# Tuning a minibinder against a Spongiibacter CULT domain

The target was a CULT domain-containing protein from Spongiibacter, possibly a single domain of it.

Target sequence: MSDTPVDPALSKWLETLDEGDEHYLYCQQCAAAITRENARQEINGQHRHRFINPAAVVYEVCCFASAPGVDISGEATREHSWFPAHSWQYAHCIDCASHLGWYFERDGQQAFFALIDARITSH

Starting minibinder, 79 residues: MLSNLSPEEKEKLFKIVEEKLKEVRESVSKRYGIDPEALELEYPPKTPAGKEIEKESEKVLRELGIEVSPEDFFGINFN

The two are predicted to dock like this:
Amino acid sequence: MSDTPVDPALSKWLETLDEGDEHYLYCQQCAAAITRENARQEINGQHRHRFINPAAVVYEVCCFASAPGVDISGEATREHSWFPAHSWQYAHCIDCASHLGWYFERDGQQAFFALIDARITSH
Amino acid sequence: MLSNLSPEEKEKLFKIVEEKLKEVRESVSKRYGIDPEALELEYPPKTPAGKEIEKESEKVLRELGIEVSPEDFFGINFN
Repeated sequence: MSDTPVDPALSKWLETLDEGDEHYLYCQQCAAAITRENARQEINGQHRHRFINPAAVVYEVCCFASAPGVDISGEATREHSWFPAHSWQYAHCIDCASHLGWYFERDGQQAFFALIDARITSH
Repeated sequence: MLSNLSPEEKEKLFKIVEEKLKEVRESVSKRYGIDPEALELEYPPKTPAGKEIEKESEKVLRELGIEVSPEDFFGINFN
């Protein structure tokens, strides 16, 4: 497949067709569409991870390749990162600013989102 | 360490960890007169209360035999 960018009008049309898929995940707080089921992925062989942060908060997160419904904020840092050598930033619902998880990236690796399972819903 | 535990043993350990860390978070937050939820959003910890929770949490994990590096703290994966 060519590296040539897809026509913006065609890209918009394709995104519209993709909206016919009923497999979205929504913000638990405000029901904004956050991501899609088909964006789920495994990191280190696991889709679900249970982590503890330095503030003694326990999170169960699910990993996603994309999450268009989140806003990524803050300076990227590797401090206390759950995934070795990855930097992270906070991810919040773009509509209500609820904290939904984190965006992780590492040079030479595909970036991903770790979203808090209890804060997203299929309904 | 955690890889040597059965799924049932991992779940039991996770529940113990969760309860003890909840106690740390609540105790420190009460002493400083702050909402524990506000500390969750202050990550990494920047206030004296947040730093104390981090230190006490590391102590609890170490007492349970869970390895914690002071300079390179990684999350504990119970799955």

The site centered on the target's Q46 to Y59, two stretches of strand joined by a turn at P54 and A55. Beside it lay a largely aromatic patch of target H80, W88, Y90 and H99. The binder's first helix lay along target R50, I52, A56 and V58, its Y43 reached the aromatic patch, and its C-terminal tail met the target between Q46 and I52.

All structures and shifts in binding described here were computed, and none was checked by experiment. Each trial modified the best design so far, called the parent sequence.

## Trial 1: N77D

In the binder's tail, N77 hydrogen-bonded to target Q46 and H49. Aspartate was predicted to stabilize the complex and was carried forward. D77 kept both bonds, added one to the backbone of target R50, and settled against target H49 and F51. A carboxylate is a strong hydrogen-bond acceptor, which probably suited this strand.

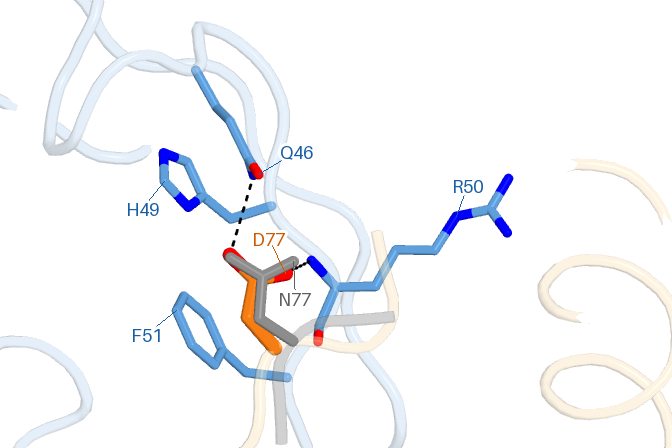
N77D with target Q46, H49, R50 and F51, showing the old side chain in gray, the new one in orange and target residues in blue. Throughout, dashed lines are the polar contacts of just the one model drawn; the text follows the consensus of the predictions, so the two can differ.

## Trial 2: P44K + D77S + F78L

Binder P44 grazed target E79 and H80, D77 held its hydrogen bonds, and F78 lay against target R50 and I52. The combination ranked worse and was dropped. K44 found no lasting partner, S77 lost the bonds, and L78 held target R50 but not I52. The smaller tail residues may have loosened the fit, though no single change could be blamed.

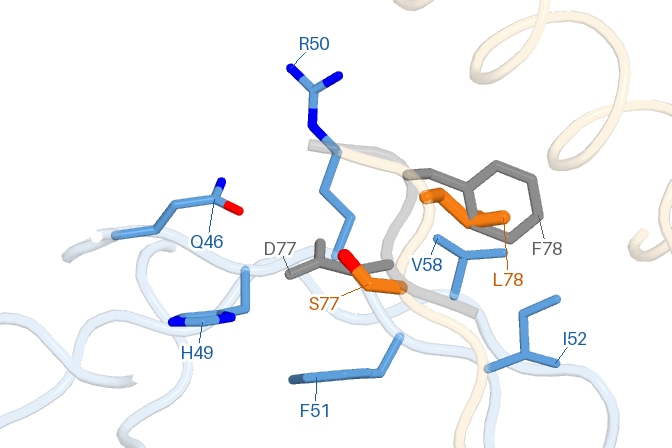
D77S and F78L with target Q46, H49, R50, F51, I52 and V58.

## Trial 3: I76Q

The binder's I76, at the start of the tail, only brushed target R50 and F51. Glutamine was predicted to be harmful. It remained equally peripheral, while binder L21 and R25 lost some target contacts and F14 gained one. Perhaps isoleucine mainly supported the binder's own structure.

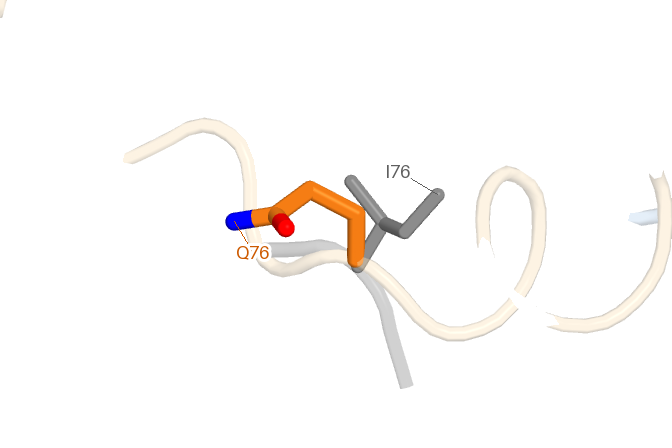
I76Q, with no target residue near enough to draw.

## Trial 4: R25H + E40S + S57I

In the binder's first helix, R25 lay across target A55 to V57 and bonded to the A56 backbone. E40, in its second helix, touched target V57, and S57, in its third, scarcely reached target A56. Together the changes ranked far better, and all three entered the parent sequence.

H25 hydrogen-bonded to the backbone of target A55, and I57 rested on target A56. S40 bonded to target Y59 and, through its own backbone, to target N53. Binder L41 also engaged target Y90, and binder E37 formed a salt bridge with target R119. Shorter side chains at 25 and 40, with a nonpolar one at 57, plausibly seated the target's turn more snugly, but their contributions were not separated.

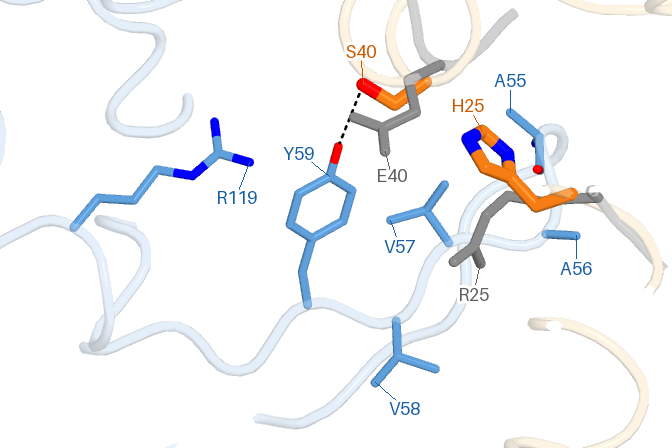
R25H and E40S with target A55 to Y59 and R119.

## Trial 5: I76D

Binder I76 still sat at the fringe of target R50 and F51. Aspartate was predicted to destabilize the complex greatly. The contacts stayed the same and offered no explanation. Together with the glutamine result, this suggested a nonpolar setting that tolerated charge especially poorly.

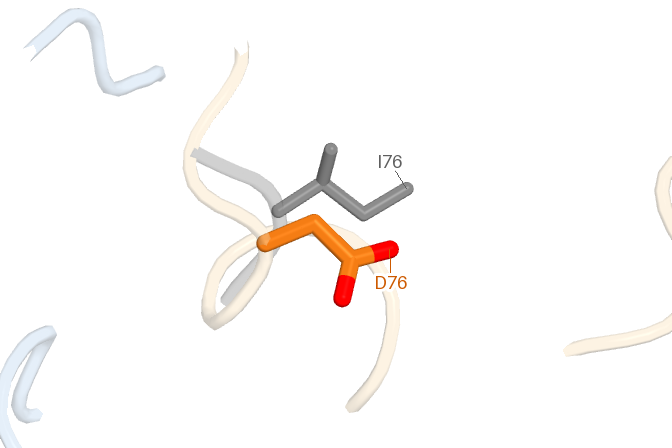
I76D, with no target residue within drawing range.

## Trial 6: L39A

L39, in the binder's second helix, made only glancing contact with target A55. The alanine variant ranked far worse. The glancing contact persisted, but binder L41 no longer leaned on target Y90. That loss seemed small for such an effect, so leucine may have braced the helix within the binder.

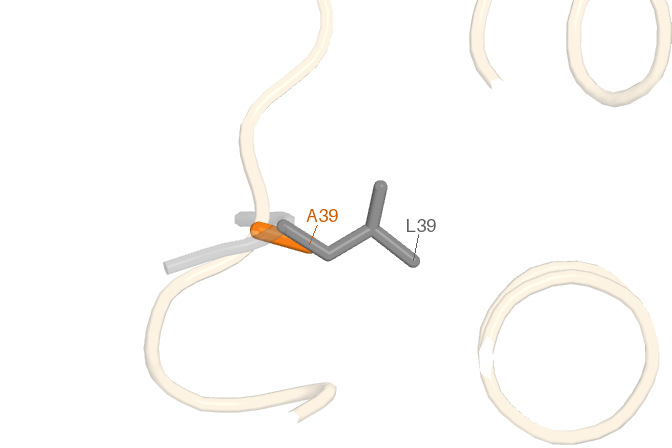
L39A, with the old binder superimposed on the new pose and no target residue close enough to show.

## Trial 7: I57A

Binder I57 covered target A56. Trimming it to alanine was predicted to be very harmful, and A57 hardly reached that residue. This isolated one position from trial 4 and suggested that nonpolar bulk was needed to fill the space over the target's small methyl group.

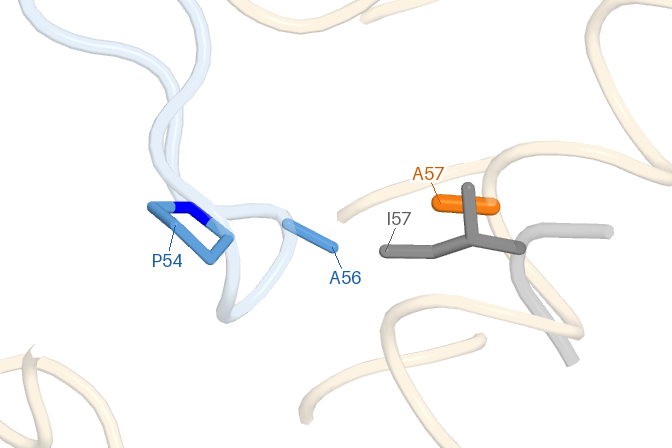
I57A beside target P54 and A56.

## Trial 8: F73V

From the binder's fourth helix, F73 rested against target I52. Valine ranked worse. It made no persistent target contact, and despite new contacts elsewhere, the binder lost its E37 salt bridge and part of F78's hold on target R50. Valine was probably too short to replace the ring.

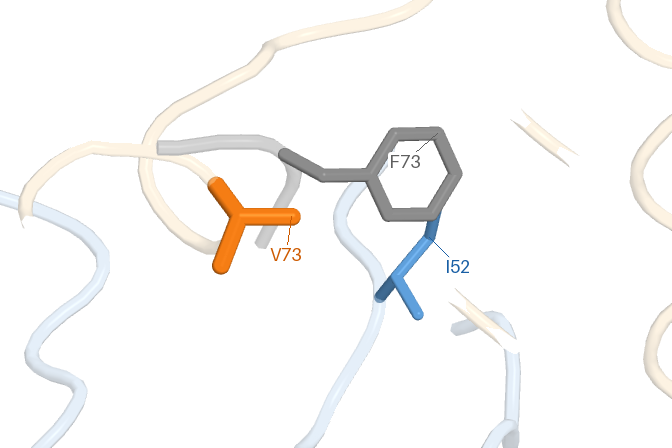
F73V beside target I52.

## Trial 9: F78A

Binder F78 touched target R50 and I52 and shared a backbone hydrogen bond with R50. Removing the ring was predicted to destabilize the complex. A78 kept that backbone pairing but lost target I52. In the binder's first helix, E11 and F14 let go of target R50, while E18 paired with it instead. The ring may have organized the junction of tail, helix and target.

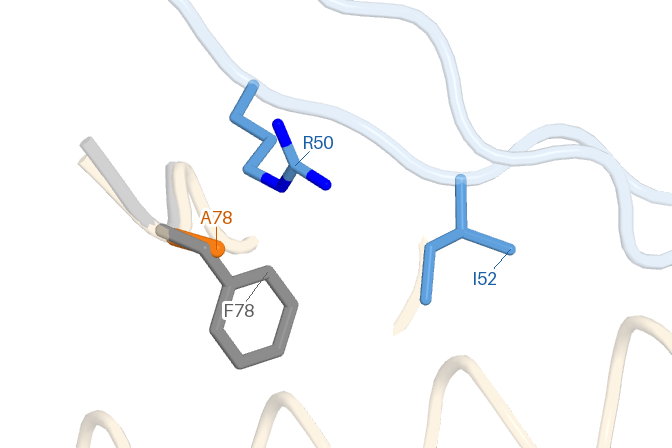
F78A with target R50 and I52.

## Trial 10: S40V

Binder S40 hydrogen-bonded to target N53 and Y59 and touched V57. With valine, the design ranked far worse. All those contacts vanished, leaving a faint one with target Y90, and binder H25, E37 and L41 also lost partners. Valine lacks a hydroxyl, and its branched shape probably crowded this spot.

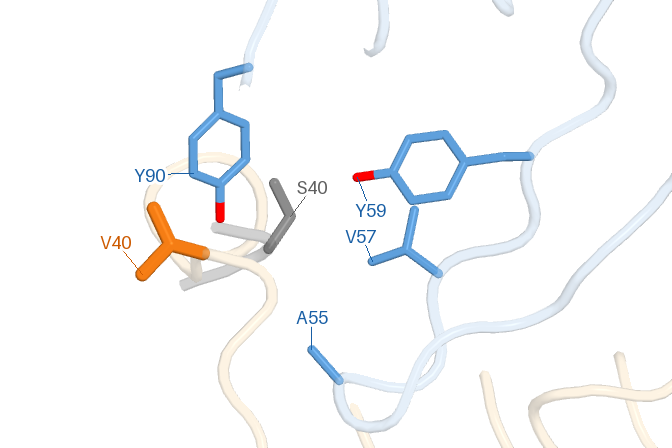
S40V with target A55, V57, Y59 and Y90.

## Trial 11: E71L + D77Q + N79Q

Binder E71 hydrogen-bonded to target H80, D77 to target Q46, H49 and R50, and N79 to the backbone of target R48. The set was predicted to be strongly harmful. L71 lost its bond, Q77 bonded only to target H49, and Q79 shifted to target Q46. Binder F78 also lost its backbone pairing with target R50. The longer glutamines may have displaced the tail, although the three effects were entangled.

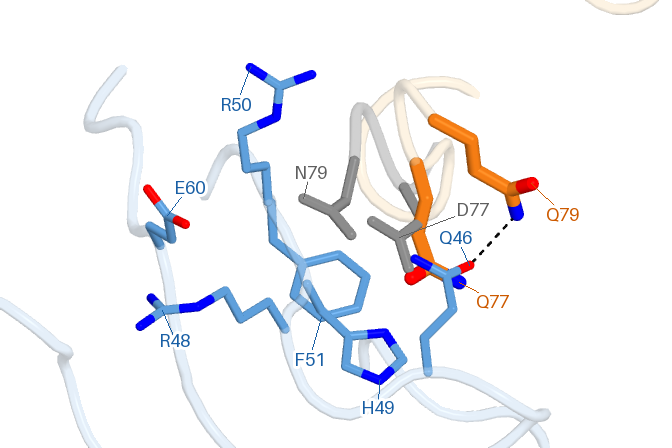
D77Q and N79Q with target Q46, R48 to F51 and E60.

## Trial 12: G75Y

G75, closing the binder's fourth helix, lay just within reach of target F51. Tyrosine ranked worse, despite making a new contact with target S81. The contacts did not explain this, but glycine often permits a backbone shape at helix ends that strains other residues.

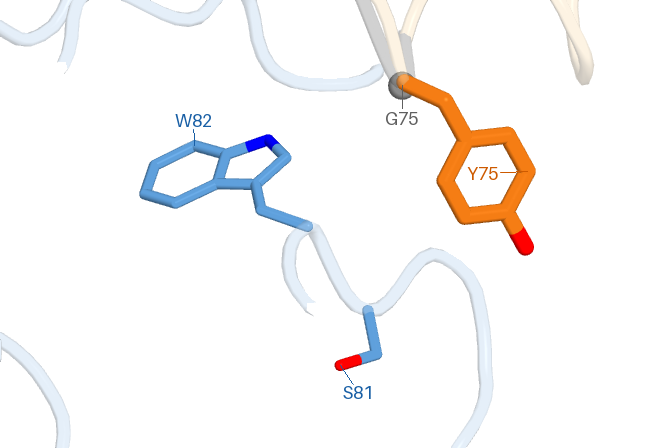
G75Y with target S81 and W82.

## Trial 13: N79L

The binder's terminal N79 bonded to the backbone of target R48 and touched R48 and H49. Leucine was predicted to be helpful and joined the parent sequence. It gave up the hydrogen bond but nestled among target R48, H49, R50 and E60. Charged side chains have nonpolar stems, and covering these probably outweighed the lost bond.

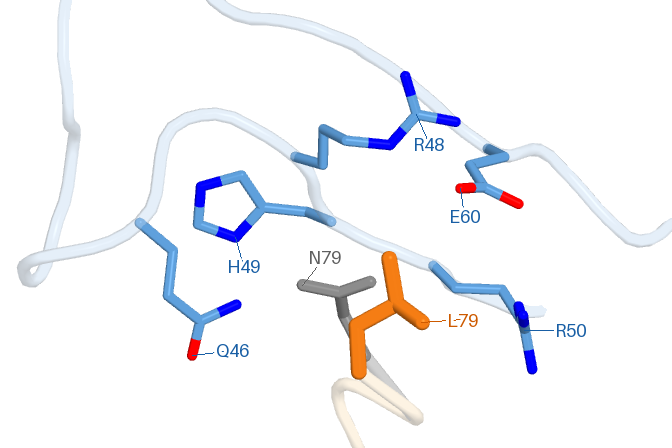
N79L with target Q46, R48, H49, R50 and E60.

## Trial 14: F73K + I76V + D77N

Binder F73 contacted target I52, I76 skirted target R50 and F51, and D77 bonded to target Q46, H49 and R50. This variant ranked far worse. K73 had no stable partner, whereas V76 and N77 kept their predecessors' contacts. Farther away, binder E37 lost target R119, and binder S40 lost target V57 and Y59. Losing the ring at 73 was a plausible contributor, given trial 8, but the other changes may have mattered too.

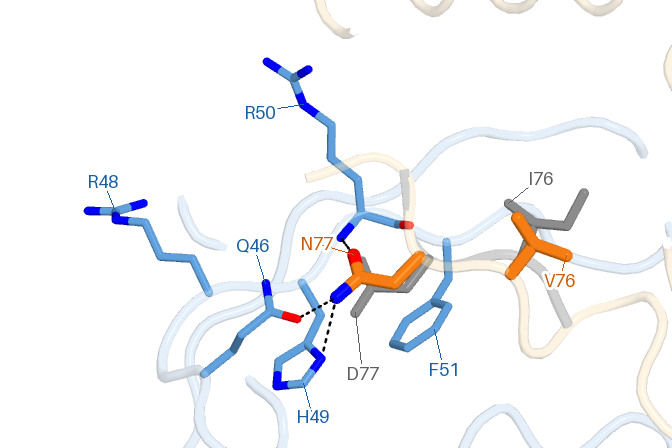
D77N and I76V with target Q46 and R48 to F51.

## Trial 15: I53R

I53, in the binder's third helix, sat against target A55. Arginine was predicted to destabilize the complex severely. It contacted target P54 instead, and the binder's first helix traded target contacts at L21 and H25 for others at F14 and E18. A long, charged side chain likely disturbed the fit around this nonpolar turn.

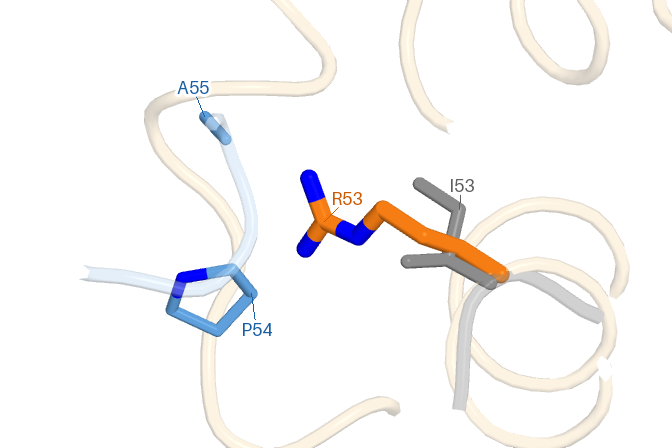
I53R with target P54 and A55, the old binder superimposed on the new pose.

## Trial 16: E71Q

In this parent sequence, binder E71 had no consistent contact with the target. Glutamine was predicted to be harmless but brought no gain, so it was not kept. Q71 likewise found no partner, suggesting that the charge mattered little here.

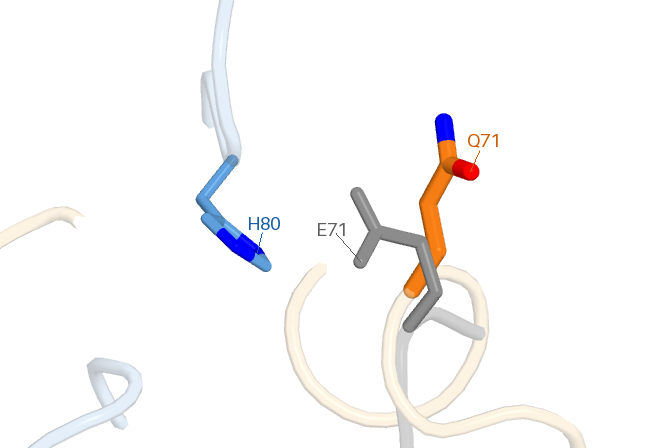
E71Q near target H80.

## Trial 17: E11Q

E11, in the binder's first helix, formed a salt bridge with target R50. The glutamine variant ranked about the same, and the parent sequence stood. Q11 only skimmed the arginine. The bridge was apparently worth little, as is common where water competes for surface charges.

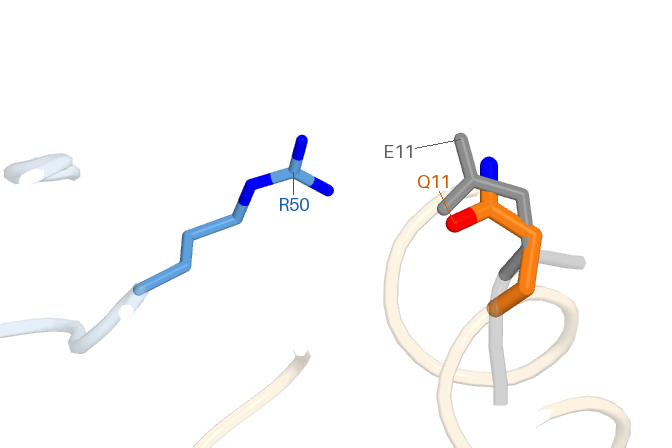
E11Q beside target R50.

## Trial 18: E11F + F74H + L79I

Binder E11 paired with target R50, F74 lay on target N53 and P54, and L79 sat among target R48 to R50 and E60. A large destabilization was predicted, and the changes were discarded. F11 leaned on target R50, H74 moved to target H80, and I79 exchanged target E60 for Q46. The binder's E37 salt bridge and its S40 bond to target Y59 also disappeared. Uncovering the target's turn may have been costly, but none of these changes was tested alone.

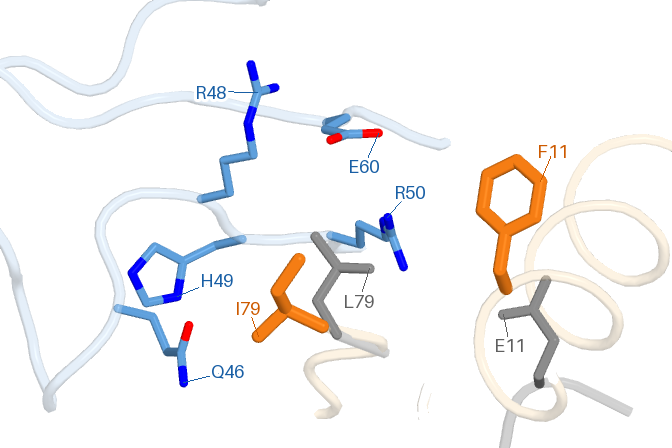
L79I and E11F with target Q46, R48, H49, R50 and E60.

## The best design

The design from trial 13 was the best overall. It carried R25H + E40S + S57I + N77D + N79L, ranked far better than the start, and had a confidently predicted interface.

Final sequence: MLSNLSPEEKEKLFKIVEEKLKEVHESVSKRYGIDPEALSLEYPPKTPAGKEIEKEIEKVLRELGIEVSPEDFFGIDFL

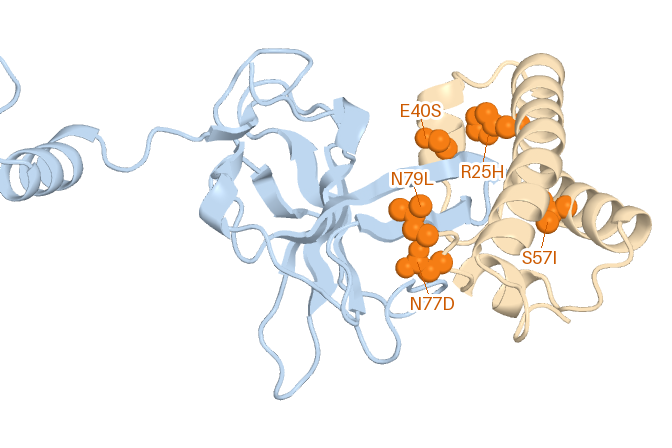
The whole final complex, with the target pale blue, the binder pale orange and side chains that differ from the start as orange spheres.

## What this target wants

The predictions favored a close, mostly nonpolar enclosure of the target's I52 to V57, supplied by binder L21, I53, I57, F73 and F74. Compact hydrogen-bonding residues bordered it, with histidine at binder position 25 and serine at 40. Binder L41 and Y43 occupied the aromatic patch, though neither was varied.

Along the target's Q46 to I52, the predictions favored a binder tail with aspartate at 77 to accept hydrogen bonds, an aromatic ring at 78, and leucine at 79 to cover the stems of charged side chains. The negative charges at binder positions 11 and 71 each appeared dispensable.

They disfavored shrinking the binder's nonpolar side chains at 57, 73 or 78, or placing valine at 40 or arginine at 53. They also favored retaining binder L39, G75 and I76, which hardly met the target yet were costly to replace.